# Tuning a helical minibinder against a Rhizobium DUF3572 protein

A lone arginine supplies the only positive charge in a largely nonpolar, mostly helical patch on a DUF3572 domain-containing protein from Rhizobium, the target of this 89-residue minibinder. Every structure and binding outcome described here was predicted computationally, not measured.

Target sequence: MKNRDIPASAEDTAVAVLGWLANEPDMLSRFLALSGIQPGQLRGAVQDPGFLAGMLDFLMQHEPTLMAFCEATETKPEVVVAAYHHYVRPGLDSGEF

Starting binder: SRRRLYRKIAFYLAAFDVFFAYLRLLRAEIAESGDGEGAAAALEELREEYREIYEEFVEDMKELMRSNGASDEEVREVERYMEEKYRRA

In silico complex, binder last:
């Protein structure tokens, strides 16, 4: 699936979450356990809007986790929520055609 | 556009960082839970898989960059960055 319907702000947010998880081994371990993803699948998974939506949902489902991410990256929680909505249904909320 | 290219690069590099962090977690688990010989064998197998995935990721990145209009110089710069991360892994 092409990412042409995903706004830059959502992509930047997803990149920030991935980078944060890479430096937070406890959070990464929890996310990997929930997702069941294997190392060889990561290249493909990050191209899948459904995987990225699940990653953002992982943050949103636990307020302390969301707050830790937002504080560490100077990101507002509403930015994470907006990114999640863009990845769940890429064509529904896009105005960037 | 140039901004779209750089965003794609950043996205793949972040995924690559997660990959290395994942392997560090697996390596730690093997070291903690295995016997001496079993753990050593499992760690070597993981090391081989890790190298194979690294090489695949580098080639995919170069292809991604070239298909999005990156210059040879830009490709070499990112390749050097990825090599440095691999060397430290």
């Amino acid at each position: 699936m092409k990412n042409r319907d995903i706004p830059a702000s959502a992509e930047d947010t997803a990149v920030a979450v991935l980078g944060w998880l890479a430096n937070e081994p406890d959070m990464l371990s929890r996310f990997l356990a929930l997702s069941g993803i294997q190392p060889g699948q990561l290249r493909g998974a990050v191209q899948d809007p459904g995987f990225l939506a699940g990653m953002l949902d992982f943050l949103m489902q636990h307020e302390p986790t969301l707050m830790a991410f937002c504080e560490a990256t100077e990101t507002k929680p509403e930015v994470v929520v907006a990114a999640y909505h863009h990845y769940v249904r890429p064509g529904l909320d896009s105005g960037e055609f | 556009s140039r901004r779209r290219l750089y965003r794609k690069i950043a996205f793949y590099l972040a995924a690559f960082d997660v990959f290395f962090a994942y392997l560090r977690l697996l390596r730690a688990e093997i070291a903690e839970s295995g016997d001496g010989e079993g753990a050593a064998a499992a760690l070597e197998e993981l090391r081989e898989e890790y190298r194979e995935i690294y090489e695949e990721f580098v080639e995919d990145m170069k292809e991604l960059m070239r298909s999005n209009g990156a210059s040879d110089e830009e490709v070499r710069e990112v390749e050097r960055y990825m090599e440095e991360k691999y060397r430290r892994a």

The binder's first helix lay across the patch, with F11 against target V15, V46 and L52, and Y22 against target L32 and I37 through P39. Its second helix met the arginine, target R43. Each trial made substitutions in the binder and was compared with the baseline, the best design up to that point.

## Trial 1: I53Q and E56G

Should the binder carry I53Q and E56G, its affinity is predicted to rise. In the second helix, I53 had packed on target P39 and G40, whereas Q53 kept G40 and hydrogen-bonded to R43. G56 gave up the glutamate's salt bridge to that arginine. A polar amide may suit this charged edge better than isoleucine, though neither substitution was tested alone. This variant became the baseline.

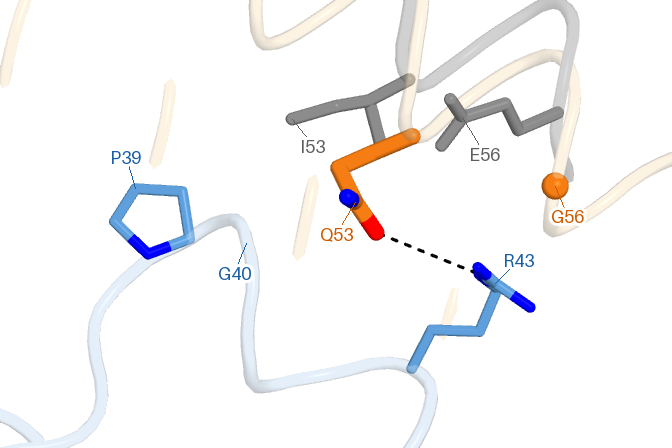
I53Q and E56G beside target P39, G40 and R43, with old side chains in gray, new ones in orange and target residues in blue. Dashes in these pictures mark polar contacts in a single prediction; some don't hold up in repeat predictions, and the text doesn't count them.

## Trial 2: Y12W, L26I and F57S

The complex formed with Y12W, L26I and F57S was predicted to be far looser than the baseline's. W12 gained packing on target V46 and Q47, but I26 drew back from target P39, and the small S57 scarcely reached R43, on which the phenylalanine had rested. Binder V18 also lost target A22 and L42. These losses probably outweighed the tryptophan's added surface, and the baseline stood.

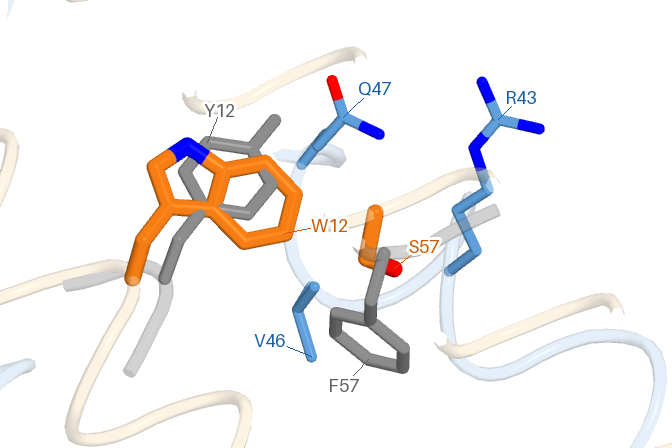
Y12W and F57S with target R43, V46 and Q47.

## Trial 3: Y12R and N68G

Relative to the baseline, Y12R with N68G left the predicted association about the same. Tyrosine and arginine alike only grazed target Q47, and binder position 68 had no lasting contact in either form. Such peripheral positions apparently had little to gain or lose here. Neither substitution was kept.

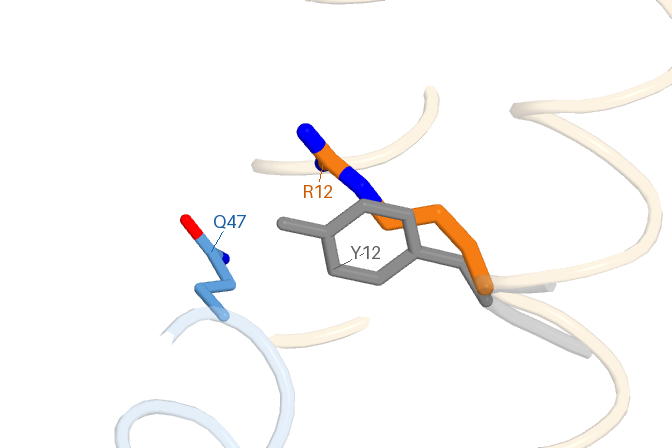
Y12R near target Q47.

## Trial 4: R7N and E49Y

Engineered into the baseline, R7N and E49Y greatly loosened predicted binding. Early in the first helix, R7 had packed on target A8 and E11 and formed a salt bridge with D12. The shorter, neutral asparagine hardly reached them, and binder K8 lost its bridge to E11. Y49 kept a hydrogen bond to the target G40 backbone and added packing on P39, while binder R3 picked up D12. Disrupted charge pairing is a plausible cause, and the pair was dropped.

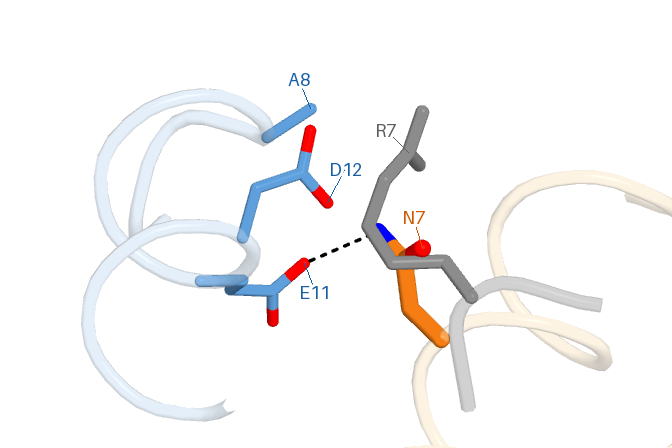
R7N facing target A8, E11 and D12.

## Trial 5: F19Y and F57L

With F19Y and F57L, the binder's affinity was expected to fall sharply. Y19 still packed on target L42 and L57 on target R43, so the substituted residues' own contacts do not explain the result. Elsewhere, binder F11 lost target V46 and binder V18 lost A22 and L42, suggesting a less snugly seated first helix. The baseline was retained.

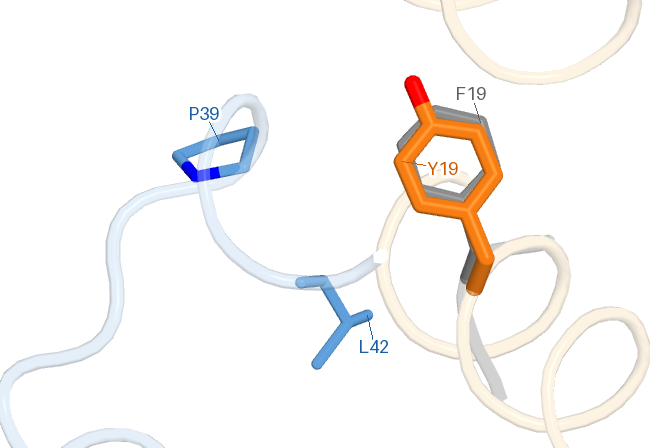
F19Y beside target P39 and L42.

## Trial 6: F11L, Y12R and A15F

The complex bearing F11L, Y12R and A15F was modelled as tighter than the baseline's. A15 had touched only target V46, but F15 reached L18, L42, A45, V46, F51 and L52, a hydrophobic pocket well suited to an aromatic ring. L11 kept target V15 while giving up L18, V46 and L52, and R12 packed on V46.

In effect, the ring moved one helical turn along the binder, and the smaller leucine may have made room for it. Y12R had changed little in trial 3, which points toward the other two substitutions without separating them. All three entered the new baseline.

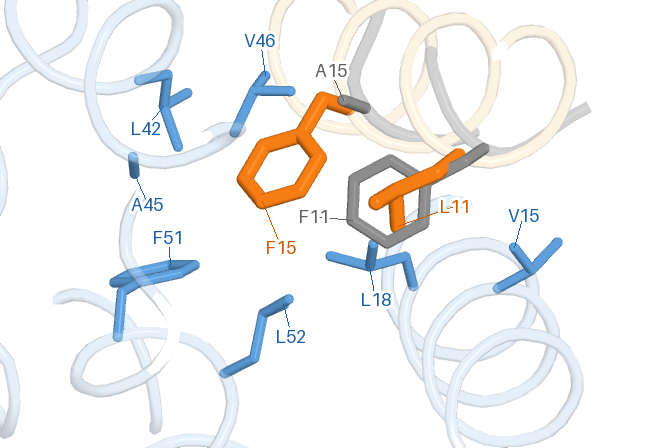
F11L and A15F among target V15, L18, L42, A45, V46, F51 and L52.

## Trial 7: R51E and D72E

Compared with this baseline, R51E and D72E did not appreciably alter the computed association. These binder positions, in the second and third helices, had no persistent target contact before or after, which probably explains why even a charge reversal was tolerated. Neither was carried forward.

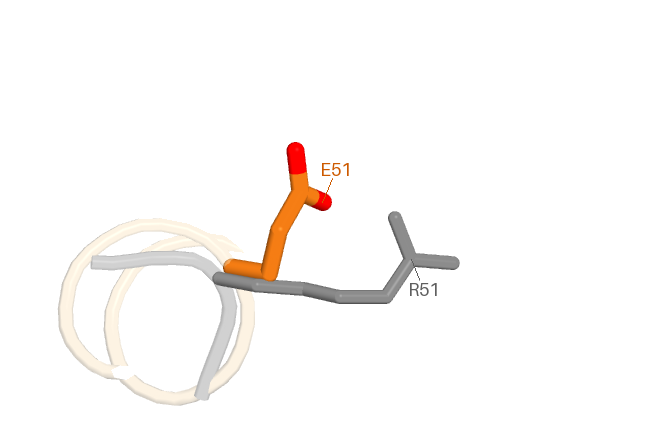
R51E, with no target residue close enough to be drawn.

## Trial 8: L23M and R24K

Introduced together, L23M and R24K preserved predicted binding. Methionine packed on target P39 as leucine had, one flexible nonpolar side chain standing in for another. R24 had only brushed target A22, so the lysine's lack of contact seemingly cost little. The baseline stayed unchanged.

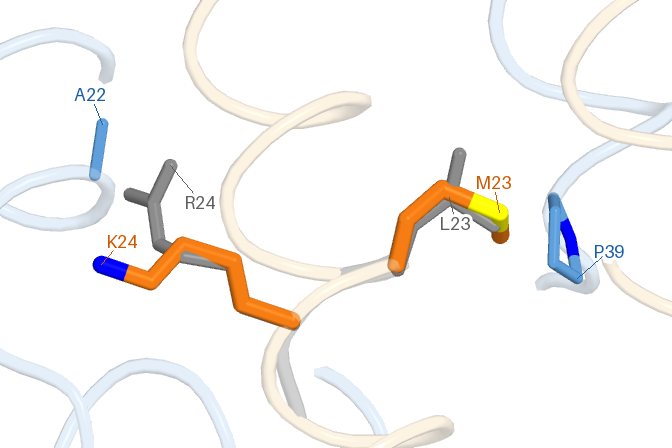
L23M and R24K near target A22 and P39.

## Trial 9: L11Y and Y22H

Should the binder carry L11Y and Y22H, its affinity is predicted to fall. Y11 extended beyond target V15 to L18, V46 and L52 and hydrogen-bonded to the V46 backbone. H22 kept target L32 and P39 and gained L42, but lost the loop residues I37 and Q38, including the tyrosine's hydrogen bond to the I37 backbone. Histidine may be too short to reach that loop, or Y11 may have competed with binder F15 for the pocket. Both were set aside.

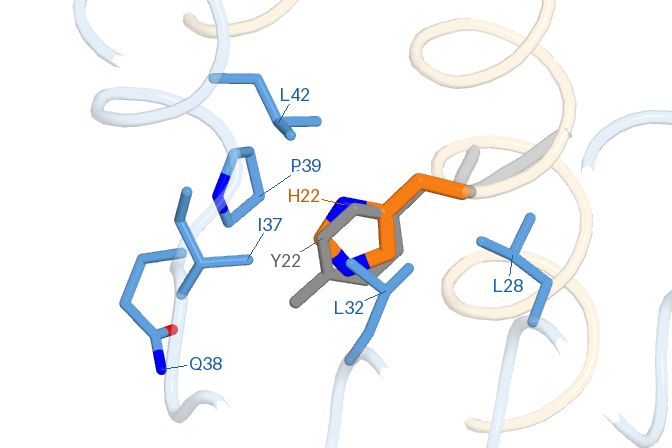
Y22H with target L28, L32, I37, Q38, P39 and L42.

## Trial 10: Y22A, E37G and K85E

The complex with Y22A, E37G and K85E was likely looser than the baseline's, according to the prediction. Alanine retained only target P39, losing L32, I37, Q38 and the backbone hydrogen bond. Binder positions 37 and 85 made no stable target contact, so the missing tyrosine is the likeliest cause, consistent with trial 9, although glycine could also have destabilized the second helix. The baseline held.

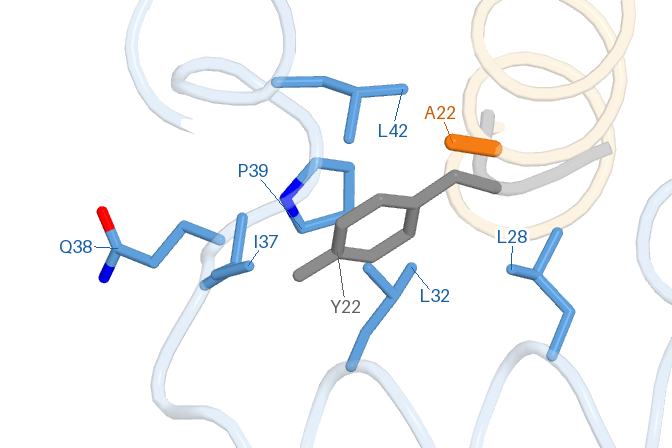
Y22A with target L28, L32, I37, Q38, P39 and L42.

## Trial 11: F15M, L25V and N68T

Relative to the baseline, F15M, L25V and N68T greatly weakened the predicted association. M15 reached target L18 and V46 but not L42, A45, F51 or L52. Farther along the first helix, V25 kept target P25 and lost L28 and S29, while binder position 68 remained out of contact. Less bulky nonpolar side chains apparently left both spots underfilled, and their shares of the loss cannot be separated. None was kept.

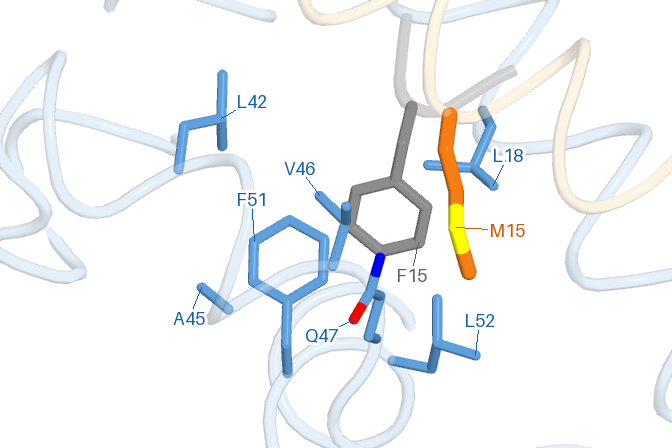
F15M amid target L18, L42, A45, V46, Q47, F51 and L52.

## Trial 12: R4N, F15Q and F19Y

Built into the baseline, R4N, F15Q and F19Y loosened modelled binding by a large margin. Q15 touched only target V46, hydrogen-bonding to its backbone, probably a poor exchange for a ring buried among nonpolar residues. Y19 left target P39 and L42 for R43, and binder Y22 lost its hydrogen bond to target I37. Binder position 4 had no regular contact either way. The variant was discarded.

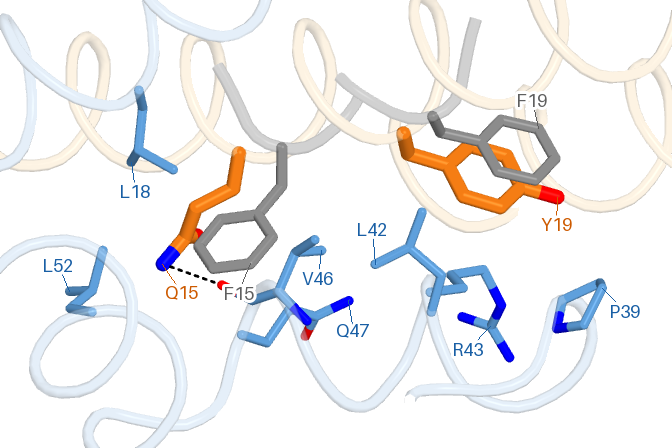
F15Q and F19Y with target L18, P39, L42, R43, V46, Q47 and L52.

## Trial 13: R12S and A14I

With R12S and A14I, affinity was predicted to drop steeply. S12 lost the arginine's packing on target V46. I14 added target G19 to the alanine's contacts with V15 and L18, but the binder shifted, and its F15 lost target L18 and A45. A branched side chain so close to the target helix may have levered the ring partly out of its pocket. The baseline remained.

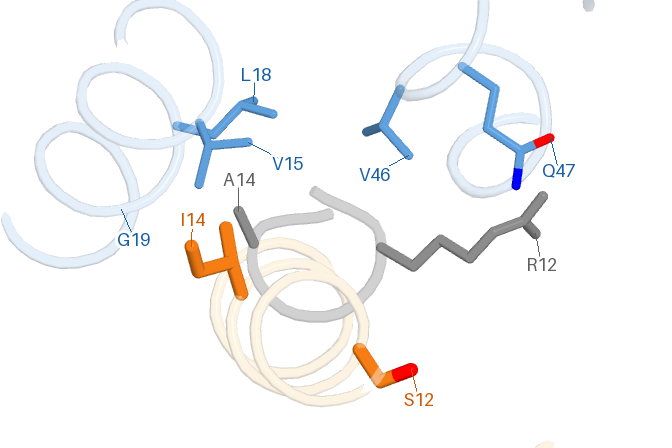
A14I and R12S near target V15, L18, G19, V46 and Q47.

## Trial 14: K8R and D17L

The complex carrying K8R and D17L was computed to be essentially no different from the baseline's. K8 had formed a salt bridge with target E11, which R8 only skimmed, and binder position 17 made marginal contact with target A22 as either residue. The lysine's bridge seemed dispensable, perhaps because binder R7 also paired with E11. Neither substitution was adopted.

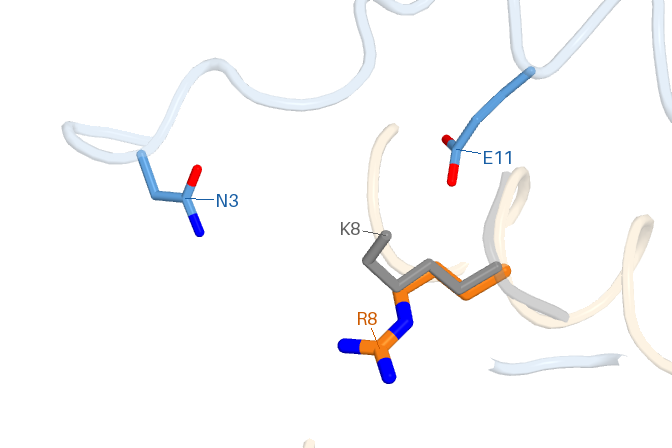
K8R near target N3 and E11.

## Trial 15: R7I, F15W and V18Q

Against the baseline, R7I, F15W and V18Q severely weakened the predicted association. The variant could not be placed reliably on the target, so its contacts are unknown. Isoleucine could not reproduce R7's salt bridge with target E11, tryptophan may have been too large for F15's pocket, and glutamine put a polar group where V18 had met target L18 and L42. Any of these could have contributed, and none was retained.

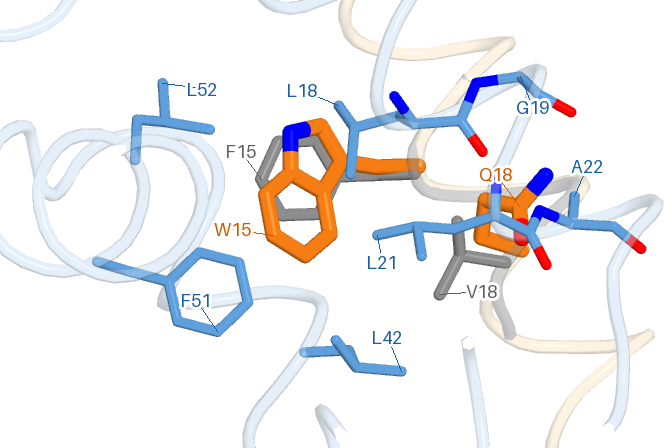
F15W and V18Q, with the variant laid onto the earlier design's pose, beside target L18, G19, L21, A22, L42, F51 and L52.

## Trial 16: A21M and D60Y

Engineered into the baseline, A21M and D60Y loosened predicted binding substantially. M21 reached beyond target A22 to P25 and L28, but binder V18 lost target L42 and binder Y22 lost its packing on I37, as though the extra bulk had pushed the helix away. Y60 also gave up the aspartate's salt bridge to target R43 without finding another partner. The baseline was kept.

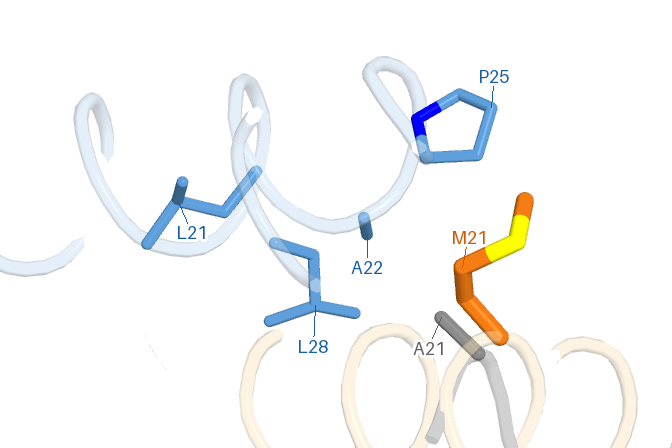
A21M beside target L21, A22, P25 and L28.

## The resulting design

The best design overall came from trial 6 and carried F11L, Y12R, A15F, I53Q and E56G. It was predicted to bind far better than the starting design, with a confidently modelled interface.

Final binder: SRRRLYRKIALRLAFFDVFFAYLRLLRAEIAESGDGEGAAAALEELREEYREQYEGFVEDMKELMRSNGASDEEVREVERYMEEKYRRA

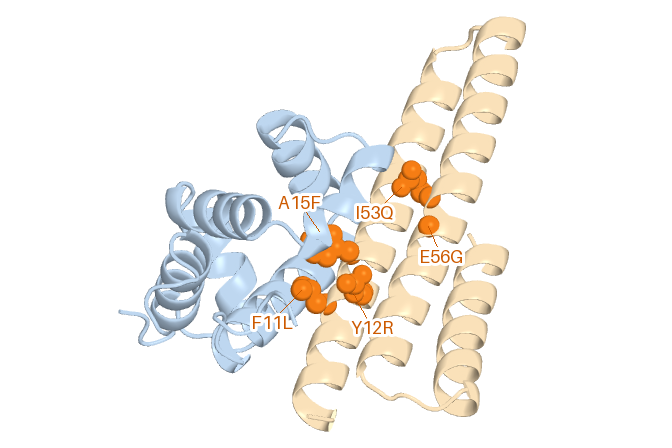
The whole final complex, with the target in pale blue, the binder in pale orange and side chains that differ from the start as orange spheres.

## What this target wants from a binder

The predictions favor a closely seated helix with phenylalanine at binder position 15, filling the pocket of target L18, L42, A45, V46, F51 and L52, and leucine beside it at position 11. They also favor tyrosine at 22, which both packs against the target's loop and hydrogen-bonds to the I37 backbone. Binder V18, F19 and L25 supply supporting nonpolar packing, and the loss of V18's contact with target L42 recurred among variants predicted to bind more weakly.

At the edges, the models favor binder R7 facing target E11 and D12, with Q53, F57 and D60 around target R43. They disfavor variants with added bulk at binder positions 14 and 21, replacements for F15 or Y22, or tyrosine at 19. Because substitutions always came in groups, these preferences are inferences. Across the trials, extra contacts at one residue did not improve predicted binding when the main hydrophobic packing was lost elsewhere.